Side-chain substitutions in an antibody Fv directed at an ARM repeat protein

Target, an ARM repeat superfamily protein from Pentapetalae: MLDQRRMKIVEIGGAQELLNMLGSARDERTQKEALKALSALSKSDEAVKALHNGGAISVIKSTPDTFEDAEIGAYKSNLLKRFQDLRYDISS

Starting Fv: VH: QVQLVQSGAEVKKPGSSVKVSCKASGYTFTYGRFSWVRQAPGQGLEWIGGILAYFGVTNYNAKFQGRVTITVDKSTTTAYMELSSLRSEDTAVYFCARGGVKGLPFGLAVWGQGTTVTVSS VL: DIQMTQSPSSLSASVGDRVTITCKASQSIRPFLAWYQQKPGKAPKFLIYAASNLASGVPDRFSGSGSGTDFTLTISSLQPEDFATYFCQQVLTSLSTFGQGTKLEIK

The site was largely helical. In CDR-H2, VH L52, Y54, F55 and V57 covered a mostly nonpolar surface that included target M1, I9, L18, M21, A34, A37 and L41. In CDR-H1, VH Y31 lay against target K8, I9 and I12, and VH R33 formed a salt bridge with target E17. VL S94 and L95, in CDR-L3, met the stretch bearing target N20, M21 and S24.

Residues are numbered sequentially along each chain, with binder residues marked VH or VL. Each variant was ranked against the parent, the best design up to that step. All structures and binding effects described here were computed rather than measured.

Step 1 introduced VH Y31->V and VH Y54->H, and predicted binding deteriorated sharply relative to the parent. The variant could not be placed reliably on the target. In the parent, VH Y31 had covered target K8, I9 and I12, and VH Y54 had rested on target M1 and I9. Valine is shorter and histidine more polar, so either may have weakened the packing around target I9.

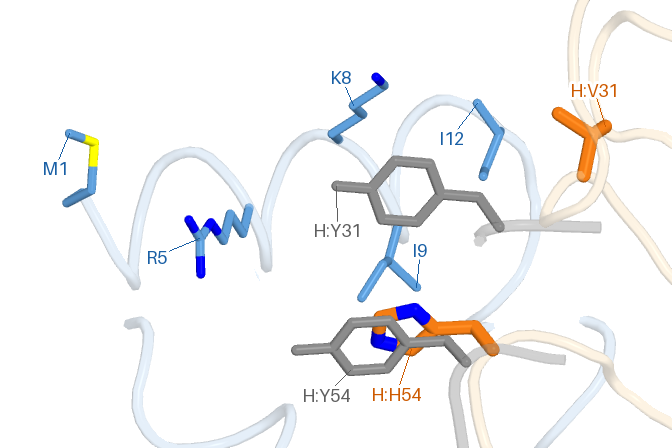
VH Y31->V and VH Y54->H beside target M1, R5, K8, I9 and I12, with old side chains in gray, new ones in orange and target residues in blue. In every panel, a dashed line is a polar contact in that particular model; a bond that most other predictions lack is treated as absent in the text.

Step 2 combined VH Y54->F with VH G99->K, and the variant's predicted affinity increased greatly. VH F54 kept the contacts with target M1 and I9 and added target R5. In CDR-H3, where the glycine had made no stable contact, VH K99 formed a salt bridge with target E17, although VH L52 lost target M21. The added charge pair and the less polar ring were both plausible contributors. This variant became the parent.

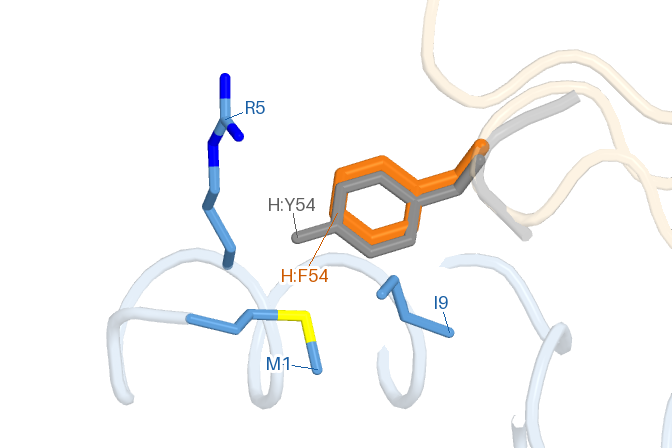
VH Y54->F with target M1, R5 and I9.

For step 3, VH I51->M with VH V57->F, the computed verdict was strongly unfavorable. No dependable model of the complex emerged. VH I51 had made no lasting contact, whereas VH V57 had fitted against target L18, M21 and E33. A phenyl ring may have been too large for that space, though an effect of the methionine on the shape of CDR-H2 could not be excluded.

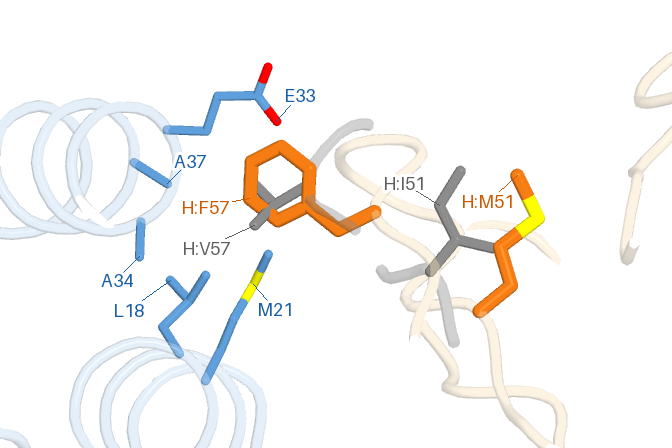
VH V57->F and VH I51->M with target L18, M21, E33, A34 and A37.

When VH Y31->F and VH F55->Y were applied in step 4, predicted binding went down steeply. The position of the Fv became uncertain. One substitution removed a hydroxyl from the ring that had lain on target K8, I9 and I12, and the other added one to the ring that had contacted target M1, I9, L18 and A37. Burying a hydroxyl without a partner is costly, which offered one explanation, but the two changes were not separated.

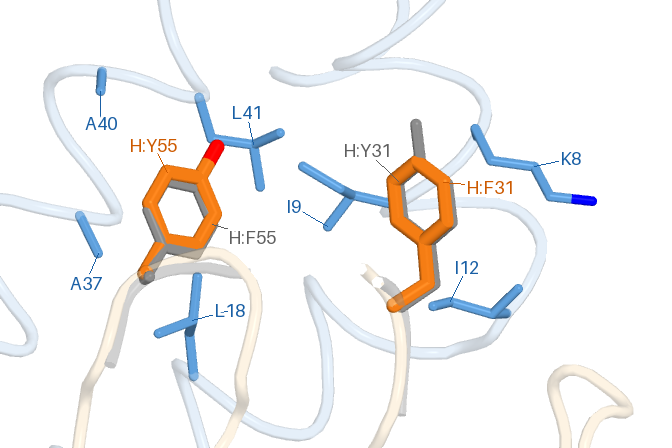
VH F55->Y and VH Y31->F with target K8, I9, I12, L18, A37, A40 and L41.

The result of step 5, VH P105->I with VL S94->I, was much poorer predicted binding. VH P105, in CDR-H3, had not engaged the target consistently. VL S94 had sat against target N20 and M21 and hydrogen-bonded to target S24 and the backbone of target N20. Isoleucine is bulkier and has no hydroxyl, so it probably suited this polar spot poorly, although the variant gave no trustworthy structure in which to check.

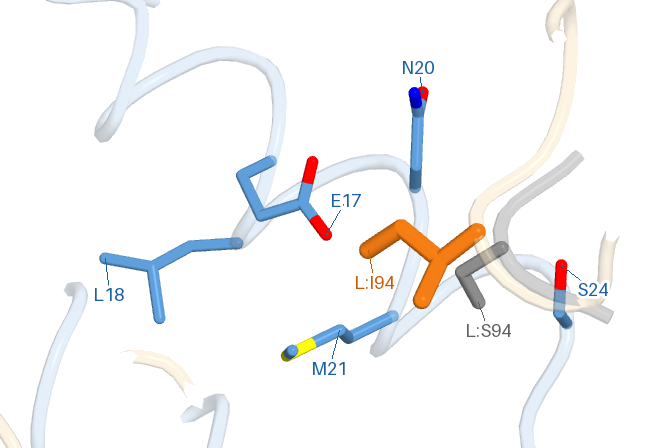
VL S94->I, laid onto the parent's pose, with target E17, L18, N20, M21 and S24.

Upon VH V101->A and VL S94->T in step 6, the complex was predicted to form less readily. VH residue 101 only grazed target I12 in either form. VL T94 still touched target M21 but lost the hydrogen bonds to target N20 and S24, and VL L95 also came off target S24. A new backbone hydrogen bond between VH T58 and target E33 evidently did not compensate. Since threonine retains a hydroxyl, its extra methyl group may have prevented the close approach that serine made.

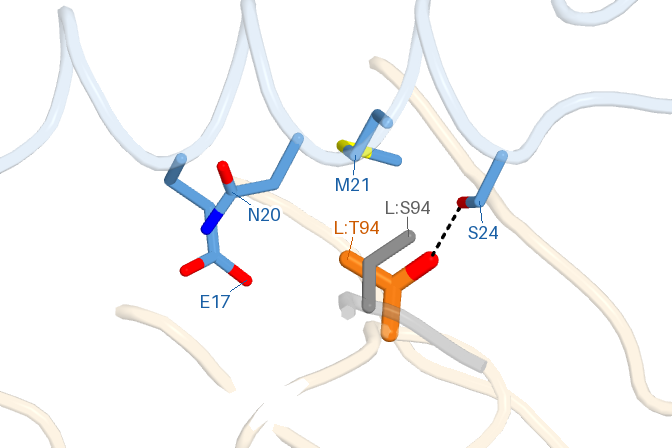
VL S94->T with target E17, N20, M21 and S24.

Step 7 introduced VH V57->T and VL L92->I, and modelled binding deteriorated severely. VH T57 kept target M21 and E33 but no longer reached target L18. VL I92 gained a backbone hydrogen bond to target N20, which the leucine had only brushed. Elsewhere, VH R33 lost its packing against target E17, VH T58 its hydrogen bond to target R29, and VL L95 its contact with target S24. Threonine is close to valine in shape, which suggested that polarity beside target L18 was unwelcome.

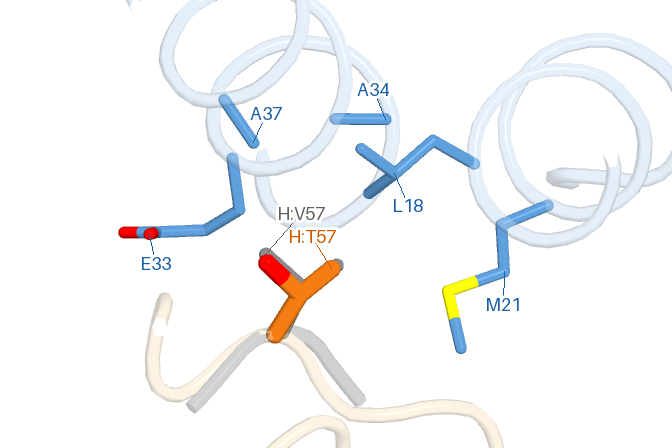
VH V57->T with target L18, M21, E33, A34 and A37.

Step 8 combined VH T30->Q with VL F32->Y, and computed affinity increased. In CDR-H1, VH Q30 formed a hydrogen bond to target R5, where the shorter threonine had found no regular partner. VL residue 32, in CDR-L1, made no persistent contact before or after. The reach of glutamine was the visible explanation, but an indirect contribution from the tyrosine remained possible. Both substitutions were carried forward.

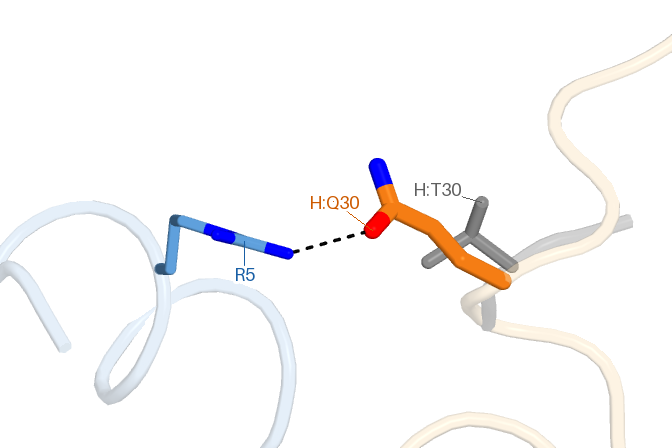
VH T30->Q with target R5.

For step 9, VH F55->Y with VH K102->E, the prediction was strongly unfavorable. The model did not settle on a binding orientation. VH K102 had held no stable contact, while VH F55 had lain on target M1, I9, L18 and A37. Tyrosine at VH 55 had now accompanied a large loss with different partner substitutions, consistent with a patch that disfavors a hydroxyl. The charge reversal in CDR-H3, a loop near target E17, may also have contributed.

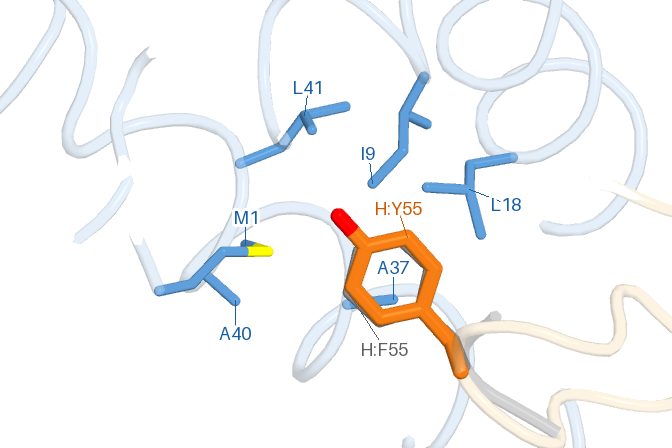
VH F55->Y, laid onto the parent's pose, with target M1, I9, L18, A37, A40 and L41.

When VH F55->S and VL L95->T were applied in step 10, predicted binding fell far below that of the parent. The Fv adopted a different pose. VH S55 retained none of the ring's contacts with target M1, I9, L18 and A37, and VL T95 lost the leucine's contact with target S24. The smaller, polar side chains probably offered too little nonpolar surface to hold the original arrangement.

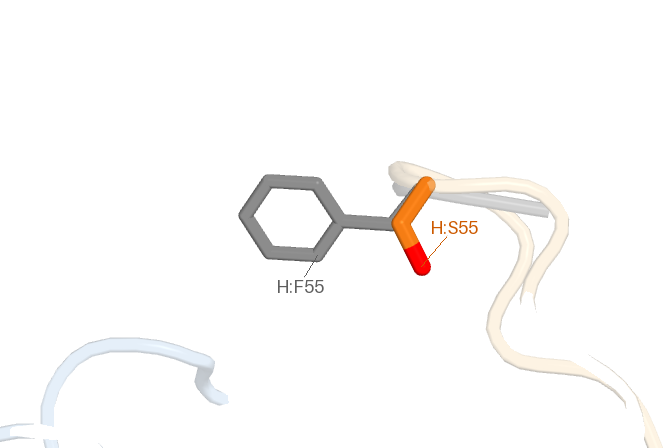
VH F55->S, with the parent laid onto the new pose and no target residue close enough to be drawn.

The outcome of step 11, VH V57->K with VL L95->F, was far poorer computed binding. No credible placement of the Fv was obtained. Lysine introduced a long, charged side chain where valine had met target L18, M21 and E33, and any attraction to that glutamate was apparently insufficient. Phenylalanine may separately have crowded target S24, against which VL L95 had rested.

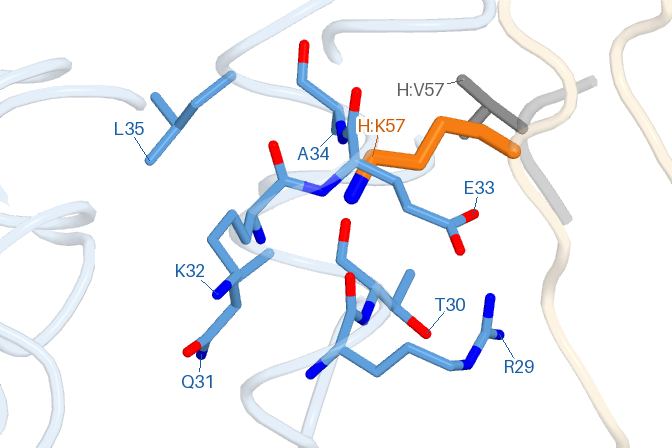
VH V57->K, laid onto the parent's pose, with target residues R29 through L35.

Upon VH R33->Q and VL S94->H in step 12, the complex was expected to form much less readily. VH Q33 still lay against target E17 but lost the salt bridge to it, along with the hydrogen bond to the backbone of target I12. VL H94 kept target M21 and lost target N20. VH F55 gained target L41, while VH V57 left target L18 and VL L95 left target S24. Each substitution removed polar contacts, so either could have accounted for the decline.

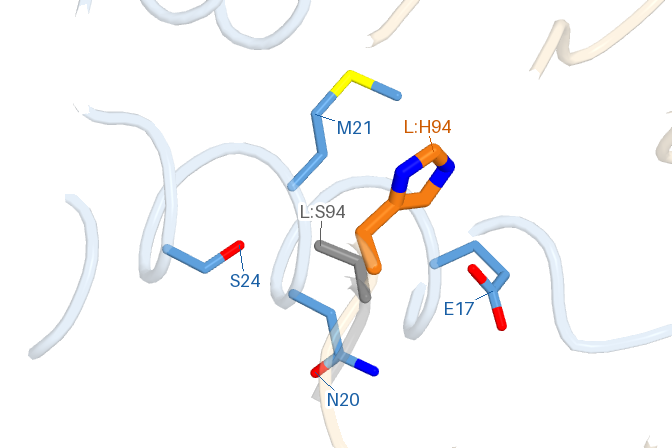
VL S94->H with target E17, N20, M21 and S24.

Step 13 introduced VH G56->D and VH P105->Y, and predicted binding improved. VH D56, like the glycine, only skimmed target E33, and VH Y105 made a marginal contact with target N20. The clearer changes lay elsewhere, as VH L52 gained target E17 and M21, VH F54 exchanged target R5 for target G14, and VL S94 lost its packing on target N20 and a hydrogen bond to that residue's backbone. The contacts of the new side chains did not explain the gain, which may have reflected a small shift of the loops. This variant became the parent.

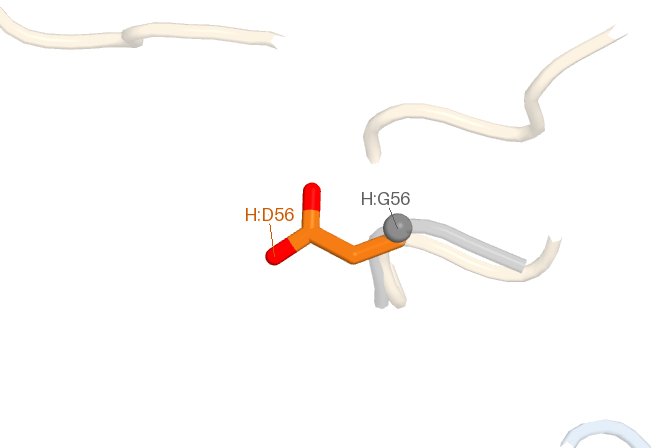
VH G56->D, with no target residue near enough to be drawn.

Step 14 combined VH F55->V with VH T58->L, and predicted affinity decreased greatly. VH F55 had spanned target M1, I9, L18, A37, A40 and L41, whereas valine reached only target L18 and A37. VH L58 lost the hydrogen bonds that threonine had made with target R29 and E33. VH Y31, F54 and V57 also shed contacts, although VH Y105 gained a hydrogen bond to target N20. Both the nonpolar center and the polar edge of the CDR-H2 interface appeared to have loosened.

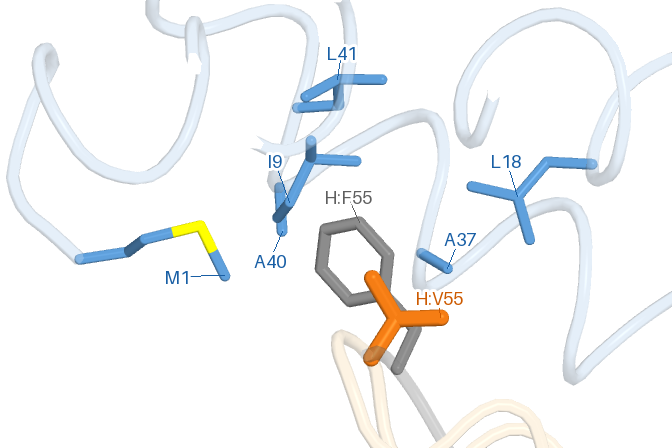
VH F55->V with target M1, I9, L18, A37, A40 and L41.

For step 15, VH G103->Y with VL S94->T, the modelled effect on binding was unfavorable. VH Y103 gave up the glycine's faint contact with target E17. As in step 6, VL T94 kept target M21 but lost the hydrogen bonds to target N20 and S24. In addition, VH F54, F55 and V57 lost target E17, M1 and A34, respectively. The repeated pattern supported a preference for serine at VL 94, although threonine was never tested alone.

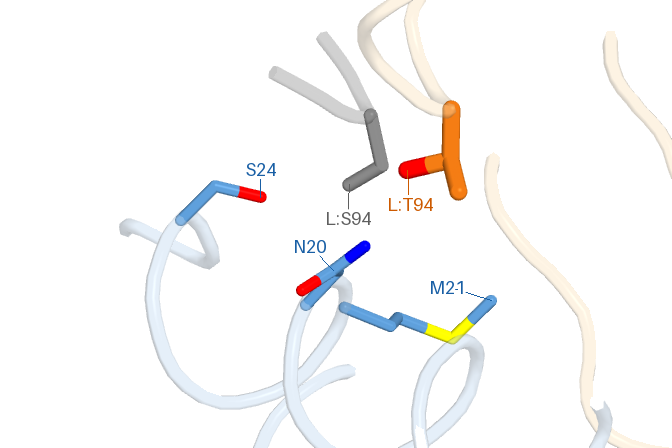
VL S94->T with target N20, M21 and S24.

When VH F55->L and VL T93->I were applied in step 16, computed binding dropped sharply. The complex could not be modelled with confidence. VL T93 had been only lightly in touch with target N20 and S24, whereas VH F55 had covered the broad patch around target I9, L18 and A37. If the leucine was responsible, nonpolar character alone was not enough, and the size or flatness of the ring mattered too.

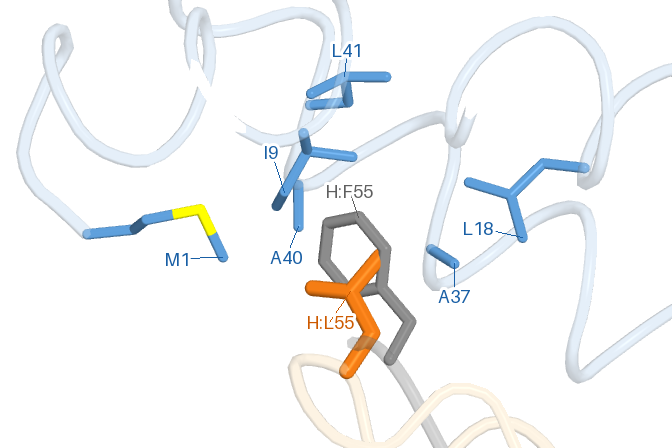
VH F55->L with target M1, I9, L18, A37, A40 and L41.

The net effect of step 17, VH K99->I with VH G103->D, was much weaker predicted binding. VH I99 could not keep the salt bridge with target E17, and VH D103 made no sustained contact where glycine had lightly touched the same residue. VH F54 lost target G14 and E17 and VH V57 lost target A34, while VH Y105 gained a hydrogen bond to target N20. Removing a positive charge and adding a negative one probably made CDR-H3 a poor match for the glutamate.

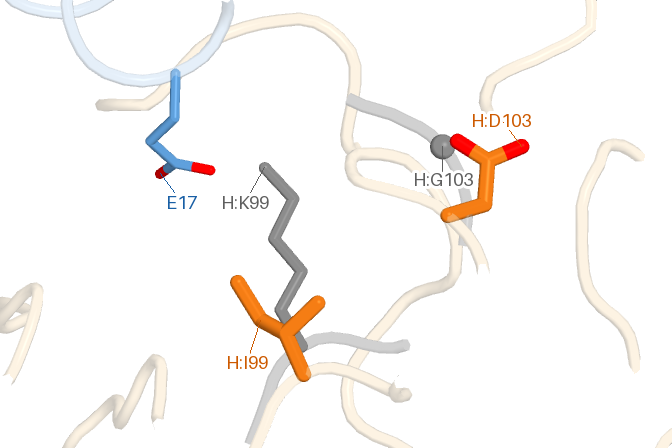
VH K99->I and VH G103->D with target E17.

Upon VH F55->S and VH V57->T in step 18, the complex was predicted to form far less readily. No well-defined binding mode remained. In the parent, these side chains had shared target L18 and between them covered most of the nonpolar surface, including target I9, M21, A34 and A37. Placing hydroxyls at both positions probably undermined that packing, in line with steps 7 and 10.

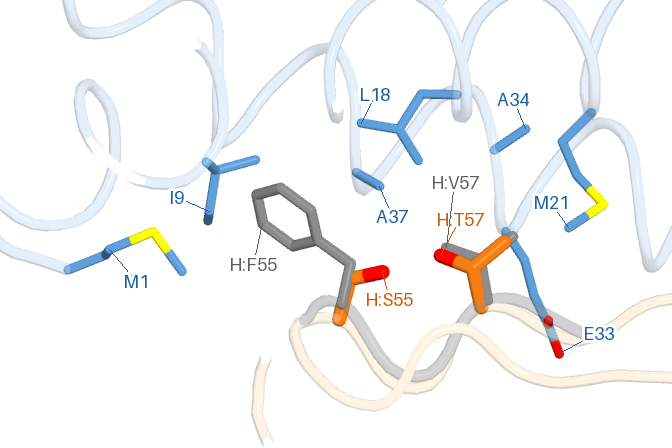
VH F55->S and VH V57->T, laid onto the parent's pose, with target M1, I9, L18, M21, E33, A34 and A37.

The highest-ranked design was the step 13 variant, whose predicted binding was far better than that of the starting Fv and whose interface was modelled with confidence. It carried VH T30->Q, Y54->F, G56->D, G99->K and P105->Y, together with VL F32->Y.

Final Fv: VH: QVQLVQSGAEVKKPGSSVKVSCKASGYTFQYGRFSWVRQAPGQGLEWIGGILAFFDVTNYNAKFQGRVTITVDKSTTTAYMELSSLRSEDTAVYFCARKGVKGLYFGLAVWGQGTTVTVSS VL: DIQMTQSPSSLSASVGDRVTITCKASQSIRPYLAWYQQKPGKAPKFLIYAASNLASGVPDRFSGSGSGTDFTLTISSLQPEDFATYFCQQVLTSLSTFGQGTKLEIK

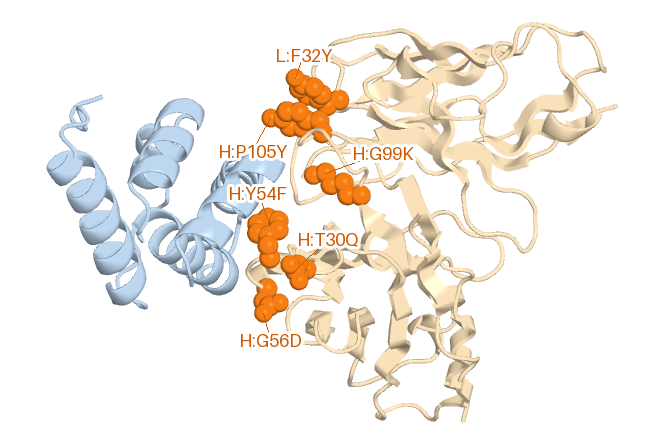
The whole final complex, with the target in pale blue, the binder in pale orange and the side chains that differ from the start as orange spheres.

Because substitutions were made in pairs, the preferences at single positions remained inferences. The predictions most consistently favored a nonpolar CDR-H2 face over target I9, L18, M21 and A37, with phenylalanine at VH 55 and a compact valine at VH 57, supported by VH L52 and F54. They also favored positive charge at VH 33 and VH 99 against target E17, and a small serine at VL 94 beside target N20 and S24. At the rim, the best design kept VH Y31 on target K8, I9 and I12, and VH T58 hydrogen-bonded to target R29 and E33. Glutamine at VH 30 accompanied a gain, although its hydrogen bond to target R5 was not among the final contacts.

The predictions disfavored variants with smaller or hydroxyl-bearing side chains at VH 55, with bulky, polar or charged ones at VH 57, or with side chains larger than serine at VL 94. They likewise disfavored those that gave up either positive charge facing target E17.